Target, bacterial N-acyltransferase YncA (possibly one domain of it): MAVTIVEMDRALLGEALDVYRYYVENSTATFQISRPTKADMEKLLFFPQEKTEQYRSFALLEDSVFAGYGLVTRFKSREAYDTTAEVTVYLHPRATGKGYGALMLAHLETFARERGMHSLVAQISAENEASCKLFARAGYSLCARYHEVGRKFDRWLDLVCYEKQLD
Starting design, a minibinder of 82 residues: RDRAPTYRIDFDGDGSAEAIRELYEEILRAADDGARLITVTYRYGREKRAQARRFARIMEALAPDLERKGVRLVIILVTRRQ

A model of the two together, with the target as the first chain:
Amino acid sequence: MAVTIVEMDRALLGEALDVYRYYVENSTATFQISRPTKADMEKLLFFPQEKTEQYRSFALLEDSVFAGYGLVTRFKSREAYDTTAEVTVYLHPRATGKGYGALMLAHLETFARERGMHSLVAQISAENEASCKLFARAGYSLCARYHEVGRKFDRWLDLVCYEKQLD
Amino acid sequence: RDRAPTYRIDFDGDGSAEAIRELYEEILRAADDGARLITVTYRYGREKRAQARRFARIMEALAPDLERKGVRLVIILVTRRQ
């Protein structure tokens, strides 16, 4: 099996949207509740108001079959934050448990480092054990926990933040 | 957790059969030297996107031979920095 990581292309928007919709409808991996539209996903993947040199979305393909996506995005709007990016990884449910999350995250870190990022942050539902393990194993440190800042499926949700400084 | 031995290649060839053969020979040498994860990064100009996709398909066709040797191939296609 060959794994290919490519810059996200609008031709893959529908497949990425299907993956995101799955997690919106079936999990707390995202705090979005309403079904994402194509326009929502376009904003999430292509950042029409951002310079694209520092921020980018990528697709992961398993033998040319869409398997997930990853993002390097703006952390916060004030200029002093510009040396920090947020990272996000979503895998198609069929593609979990194969080490693909770690491959994508390693690529996102390389990309971010080459673009001059000092720090990366991930913001994750506290109950998303797979994502927490992914970032912990990649050397991120848990740096914050927000209690009951989200509500979905009639329960309160905590948000955790992981951070890593790049060299 | 120990990670698989990793080797990284920056491919700067023109996509010709000769450049790809030389790349594959480098991949095989790295595998013989013990690499179990080989990452090939192709940085391409935006006008060459179709060529980069064809490159990835050629590498995908070679992946089964590497898998039989216990090697995972990862292909990264990134546009050149502006």

Q: Where does the binder sit on the target?
A: It covers the target's first strand (Ala2 to Glu7) with Met1 just before it, and a helix running from Leu103 to Arg115. Arg56 and Phe58, on a neighboring strand, and the loop residues Glu53 and Ser64 complete the site. It is a mixed surface: greasy side chains, an exposed strand edge, and charges of both signs.

Q: How does the starting design meet it?
A: Its third strand, residues 72 to 79, pairs backbone to backbone with the target's first strand. Its second helix brings Glu60, Ala63 and Glu67 near the start of the target chain, and Arg43 on its second strand forms a salt bridge with the target's Glu114.

Q: How are the results known?
A: Structures and binding effects alike are computational predictions; nothing here was measured in an experiment. Each mutant is compared with the best design so far.

Trial 1: positions 43 and 75

Q: What do the mutations Arg43 to Lys and Ile75 to Val do together?
A: They are predicted to be harmless, with affinity about the same, so the best design so far stays as it is. Lys43 keeps the salt bridge with the target's Glu114. Val75, in the middle of the third strand, keeps its backbone pairing with the target's Val3 and Ile5 and its packing against Thr4. Both swaps preserve the character of the side chain, charged for charged and greasy for greasy, which probably explains the small effect.

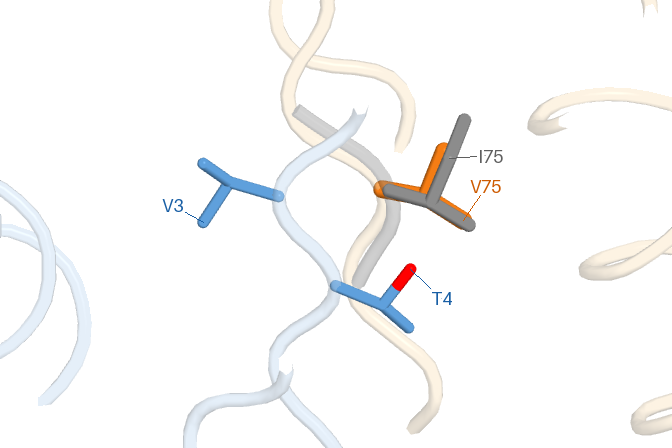
Close-up of Ile75 to Val, with the old side chain in gray, the new one in orange and the target's Val3 and Thr4 in blue. Throughout, dashed lines are the polar contacts of just the one model drawn; the description keeps to bonds found in a majority of the models.

Trial 2: positions 10 and 72

Q: What follows from Asp10 to Glu with Arg72 to Leu?
A: This mutant is predicted to bind more tightly, and it becomes the best design so far. Residue 10, on the first strand, has no steady contact with the target before or after. Arg72, at the start of the third strand, hydrogen-bonds to the backbone of the target's Lys98; Leu72 gives that up and packs against Met1 instead. A greasy side chain probably suits Met1 better than a charged one, though the two mutations are not tested apart.

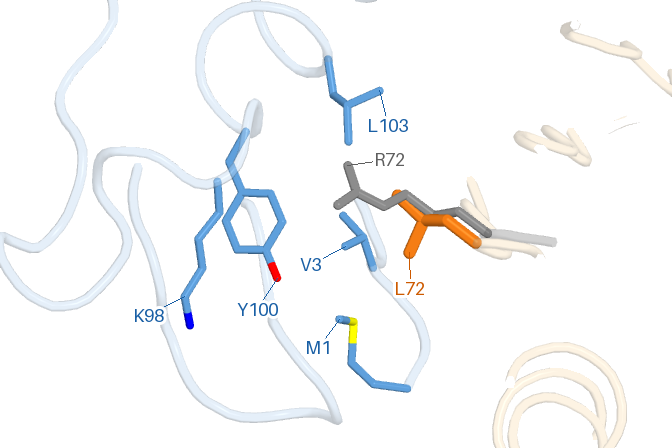
Close-up of Arg72 to Leu, with the target's Met1, Val3, Lys98, Tyr100 and Leu103.

Trial 3: positions 73 and 77

Q: Can the third strand take Leu73 to His and Leu77 to Ile?
A: The pair is predicted to be very harmful, a large loss, and is dropped. In the best design so far, both leucines pair through their backbones with the target's first strand, and Leu77 also packs against Val6. For the mutant, the modelling settles on no reliable placement, so its contacts cannot be read. They therefore don't explain the loss, or show which mutation causes it.

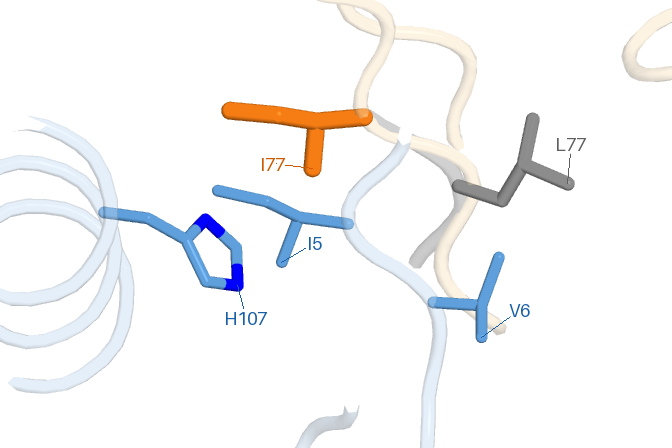
Close-up of Leu77 to Ile, laid onto the earlier design's pose, with the target's Ile5, Val6 and His107.

Trial 4: positions 63 and 67

Q: On the second helix, what do Ala63 to Leu and Glu67 to Asp bring?
A: Predicted affinity is lower, and neither mutation is kept. Leu63 touches the same target residues as Ala63, Met1 and Ala2. Asp67 still hydrogen-bonds to the backbone of Met1 but no longer packs against it, perhaps because its side chain is shorter. Elsewhere, Glu60 loses its hydrogen bond to the target's Thr4, and Leu37 its packing on Leu103. The share of each mutation is unknown.

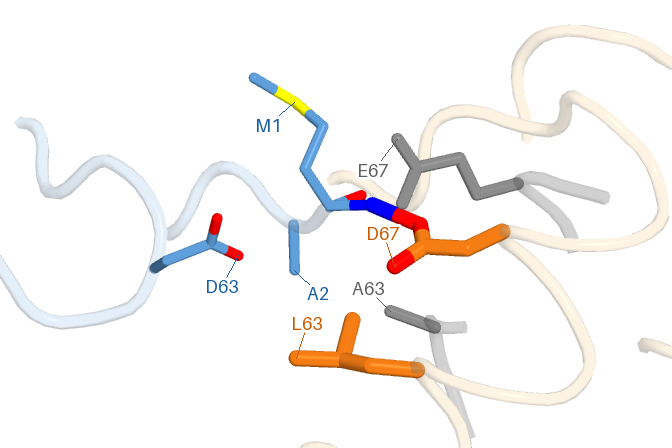
Close-up of Ala63 to Leu and Glu67 to Asp, with the target's Met1, Ala2 and Asp63.

Trial 5: positions 63 and 67 again

Q: And if the same two positions change as Ala63 to Ile and Glu67 to Met?
A: A large predicted loss follows, and the best design so far is unchanged. Ile63 still packs on the target's Met1 and Ala2. Met67 packs on Met1 too, but the hydrogen bond from Glu67 to the Met1 backbone is gone, since methionine's side chain is nonpolar. That missing bond may contribute, but the pair leaves the blame shared.

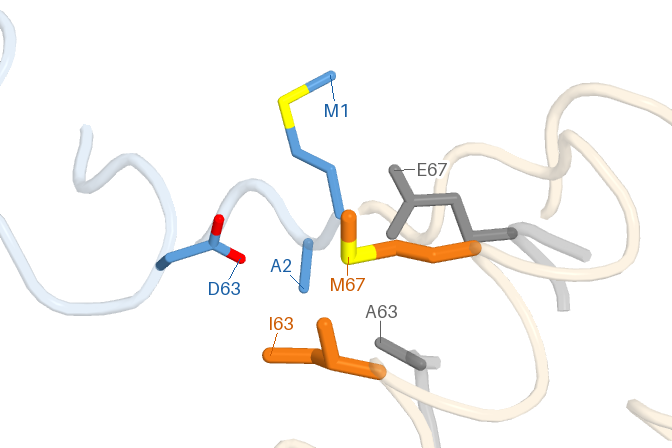
Close-up of Ala63 to Ile and Glu67 to Met, with the target's Met1, Ala2 and Asp63.

Trial 6: positions 75 and 79

Q: What is the effect of Ile75 to Val combined with Thr79 to His?
A: The mutant is predicted to bind more weakly, so it is set aside. Val75 again keeps every contact of Ile75, and the same mutation is harmless in its earlier pairing, which casts more suspicion on His79. Thr79, at the end of the third strand, packs on the target's Glu7 and has hydrogen bonds to Glu7, Arg56 and Arg115. His79 keeps only a backbone hydrogen bond to Glu7. The lost packing is a likely part of the problem.

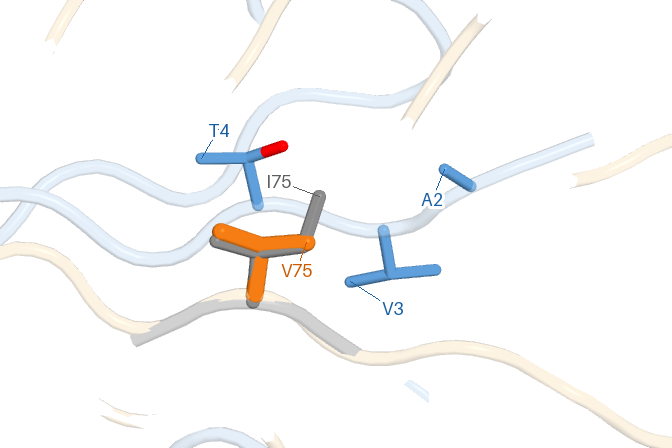
Close-up of Ile75 to Val, with the target's Ala2, Val3 and Thr4.

Trial 7: positions 78 and 81

Q: How does the design fare with Val78 to Met and Arg81 to Pro?
A: It does better: a predicted gain, and both mutations are carried forward. Val78 packs on the target's Phe58 and Phe111; Met78 packs on Glu7 and Phe111. Pro81 still packs on Arg115, though the hydrogen bond from Arg81 to the backbone of Glu114 disappears. Methionine's larger nonpolar side chain may suit the greasy surface around Phe111, but this pair cannot say which mutation helps.

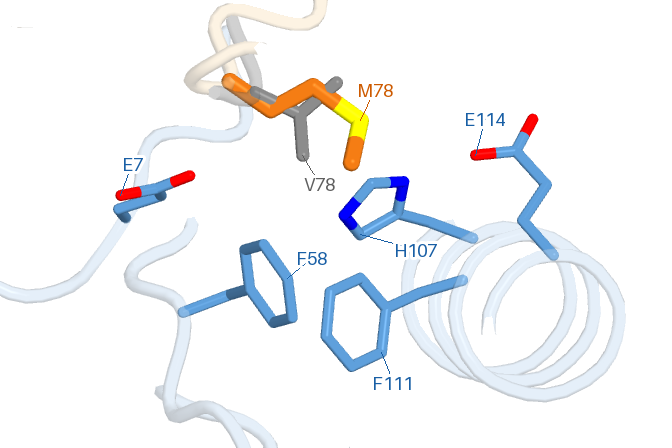
Close-up of Val78 to Met, with the target's Glu7, Phe58, His107, Phe111 and Glu114.

Trial 8: positions 72 and 78

Q: What if the third strand takes Leu72 to Arg and Met78 to Ser?
A: The result is predicted to be very harmful, and the best design so far stands. Arg72 regains the hydrogen bond to the backbone of the target's Lys98 but loses the packing on Met1. Ser78 makes only slight contact with Glu7, Phe58, His107 and Phe111. Both mutations replace a greasy side chain with a polar one at a partly greasy surface, a plausible cause of the loss, with the split between them unknown.

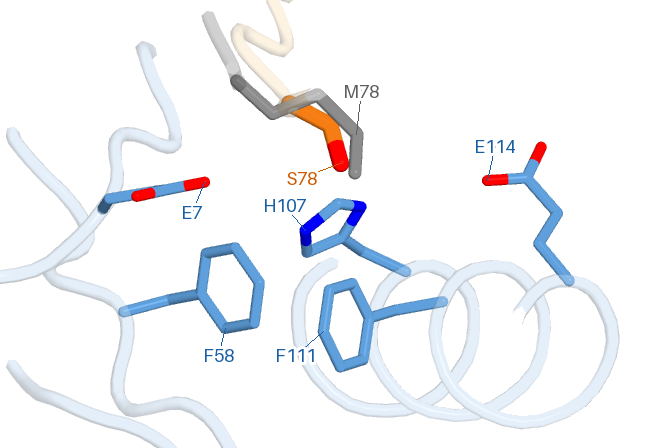
Close-up of Met78 to Ser, with the target's Glu7, Phe58, His107, Phe111 and Glu114.

Trial 9: positions 67 and 77

Q: Do Glu67 to Lys and Leu77 to Met suit the site?
A: Not according to the prediction: affinity is lower, and both are dropped. Lys67, with its charge reversed, loses the hydrogen bond to the backbone of the target's Met1 and hardly meets that residue. Met77 keeps the backbone pairing with Ile5 but not the packing on Val6. Nearby, Met78 shifts from Phe111 to His107. Lost contact at both positions may add up here.

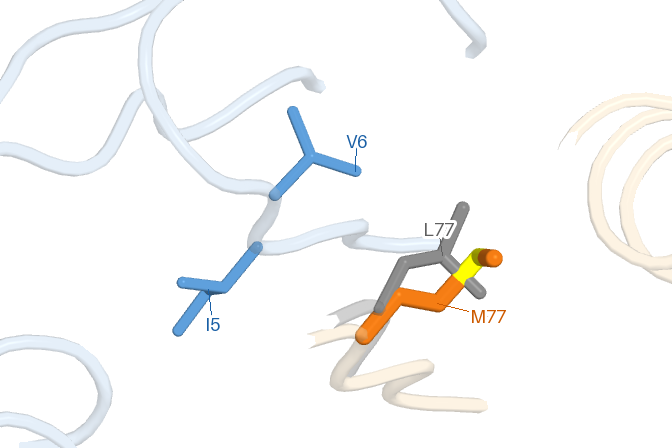
Close-up of Leu77 to Met, with the target's Ile5 and Val6.

Trial 10: positions 12 and 79

Q: What happens with Asp12 to Gly and Thr79 to Pro?
A: Predicted affinity is higher, and this mutant becomes the best design so far. Residue 12, in a loop, has no steady contact with the target either way. Thr79 packs on the target's Glu7 and hydrogen-bonds to it; Pro79 gives up those hydrogen bonds but packs on Glu7, Phe58 and Phe111, with a backbone hydrogen bond to Arg115. Proline's nonpolar ring probably suits the two phenylalanines. Tyr44 and Arg49 also gain polar contacts with Glu7, so the gain may have several sources.

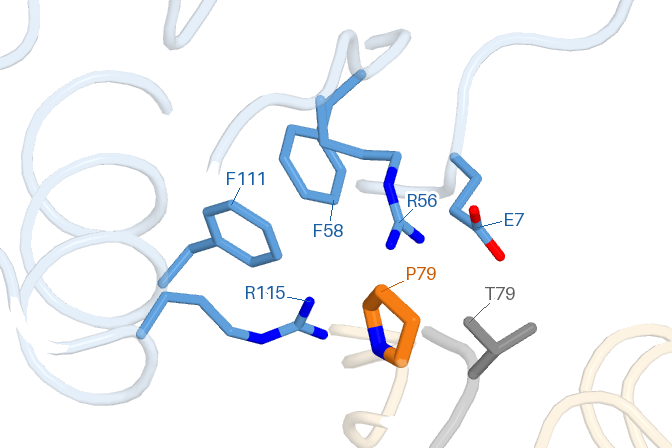
Close-up of Thr79 to Pro, with the target's Glu7, Arg56, Phe58, Phe111 and Arg115.

Trial 11: positions 54 and 80

Q: Does it matter if Arg54 becomes Ala and Arg80 becomes Lys?
A: Hardly: the pair is predicted to be neutral, and the best design so far is kept. Arg54, on the second helix, has no steady contact to lose. Arg80 only grazes the target's Glu53 and Arg115, while Lys80 gains a backbone hydrogen bond to Arg115. The second swap also keeps the positive charge, which fits the small effect.

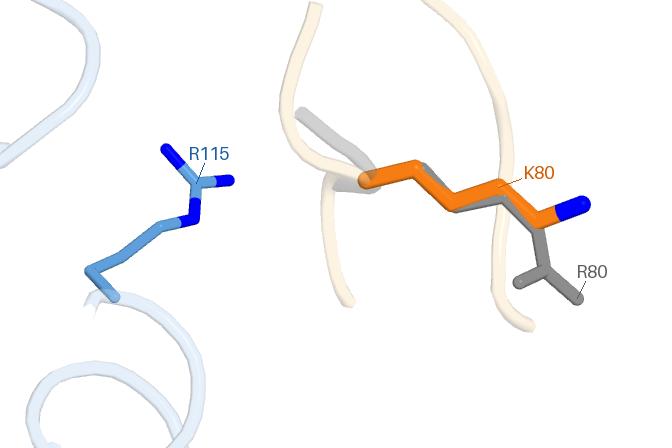
Close-up of Arg80 to Lys, with the target's Arg115.

Trial 12: positions 14 and 22

Q: What do Asp14 to Asn and Glu22 to Ala change?
A: Almost nothing in predicted affinity, so they are not carried forward. Neither position, one in a loop and one on the first helix, steadily touches the target before or after. The salt bridge between the binder's Arg46 and the target's Glu53 is missing from this model, yet the prediction barely moves.

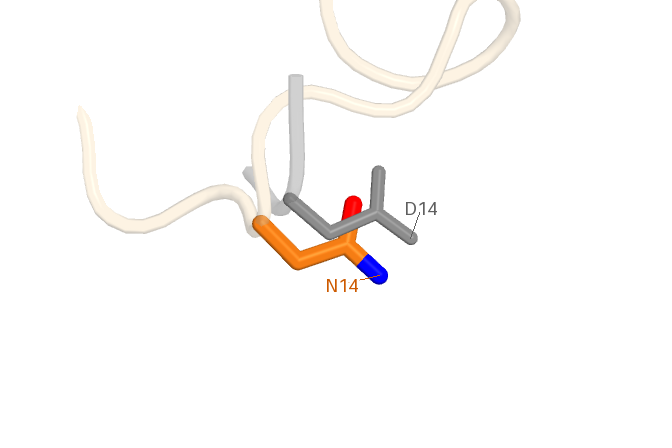
Close-up of Asp14 to Asn, with no target residue near enough to be drawn.

Trial 13: positions 67 and 79

Q: How do Glu67 to Ala and Pro79 to Arg perform?
A: They are predicted to be harmful as a pair, and the best design so far remains. Ala67 loses the hydrogen bond to the backbone of the target's Met1 and most of the contact with it. Arg79 gains a salt bridge with Glu7, but it gives up the packing on Phe58 and Phe111 and sits close to Arg56, which is also positive. The new salt bridge apparently doesn't make up for the combined losses.

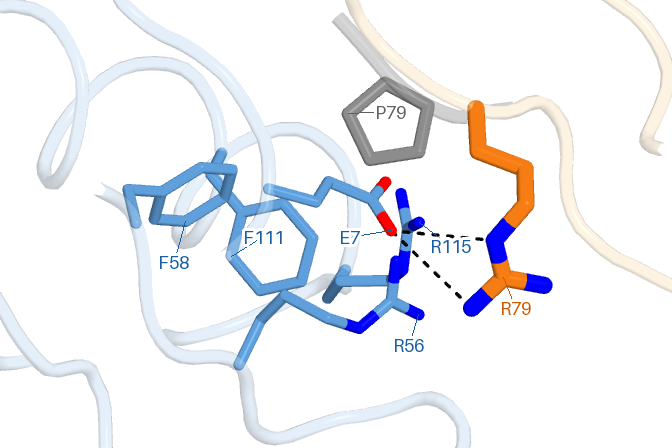
Close-up of Pro79 to Arg, with the target's Glu7, Arg56, Phe58, Phe111 and Arg115.

Trial 14: positions 1 and 65

Q: Is anything altered by Arg1 to Ser and Asp65 to Glu?
A: Predicted affinity is about the same, and the mutations are left out. Neither the first residue of the chain nor residue 65 on the second helix has a steady contact with the target, before or after. With no contact at stake, a flat result is unsurprising.

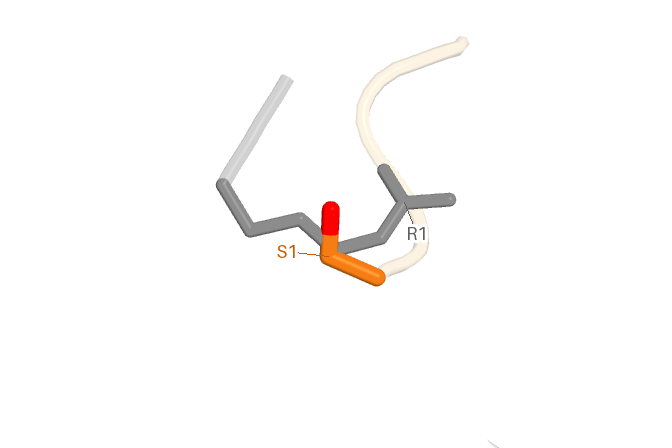
Close-up of Arg1 to Ser, with the old binder laid onto the new pose and no target residue near enough to be drawn.

Trial 15: positions 46 and 63

Q: What comes of Arg46 to Ser together with Ala63 to Leu?
A: A predicted loss, so both are rejected. Ser46, uncharged, cannot keep the salt bridge that Arg46 forms with the target's Glu53. Leu63 packs on Met1 and Ala2, just as Ala63 does, so its contacts show no clear fault. The lost bridge may matter, but its absence in the Asp14 and Glu22 mutant costs little, so the cause stays open.

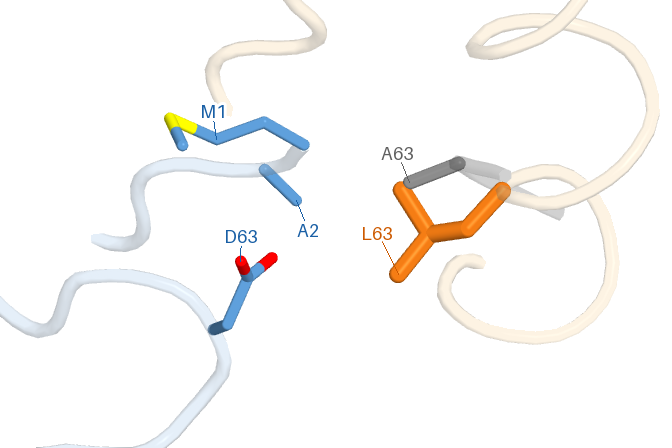
Close-up of Ala63 to Leu, with the target's Met1, Ala2 and Asp63.

The overall best

Q: Which design finishes ahead?
A: It is the mutant from trial 10, which combines Asp10 to Glu, Asp12 to Gly, Arg72 to Leu, Val78 to Met, Thr79 to Pro and Arg81 to Pro. It is predicted to bind far more tightly than the starting design.

Final design: RDRAPTYRIEFGGDGSAEAIRELYEEILRAADDGARLITVTYRYGREKRAQARRFARIMEALAPDLERKGVLLVIILMPRPQ

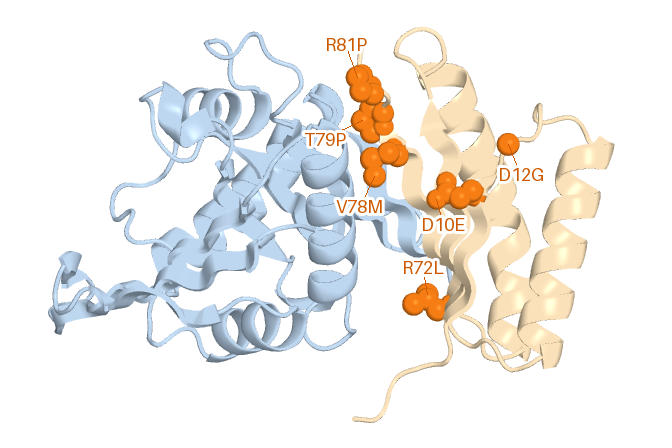
The whole final complex, with the target in pale blue, the binder in pale orange and the side chains that differ from the start as orange spheres.

What this target wants

Q: Which positions carry the interface, and what does each need?
A: The predictions favor a third strand that pairs with the target's first strand and shows it greasy side chains. Leucine is favored at 72, facing Met1, and methionine at 78, near Phe111. Proline is favored at 79, where it meets Phe58 and Phe111. Position 75 accepts isoleucine or valine, and leucine is the safest choice at 73 and 77. On the second helix, glutamate at 67 is favored for its contact with Met1, and small alanine at 63. A positive charge at 43 suits Glu114, and arginine at 46 may help through Glu53.

Q: What is best avoided?
A: The predictions disfavor polar or charged side chains at 72, 78 and 79 where greasy ones pack, even when they bring a new hydrogen bond or salt bridge. All four replacements tried at 67, and the larger leucine and isoleucine at 63, appear only in mutants predicted to be worse. Because the mutations are made in pairs, these lessons are leanings, not proofs. Positions without steady contact, such as 1, 14, 22, 54 and 65, seem free to vary but offer little predicted gain.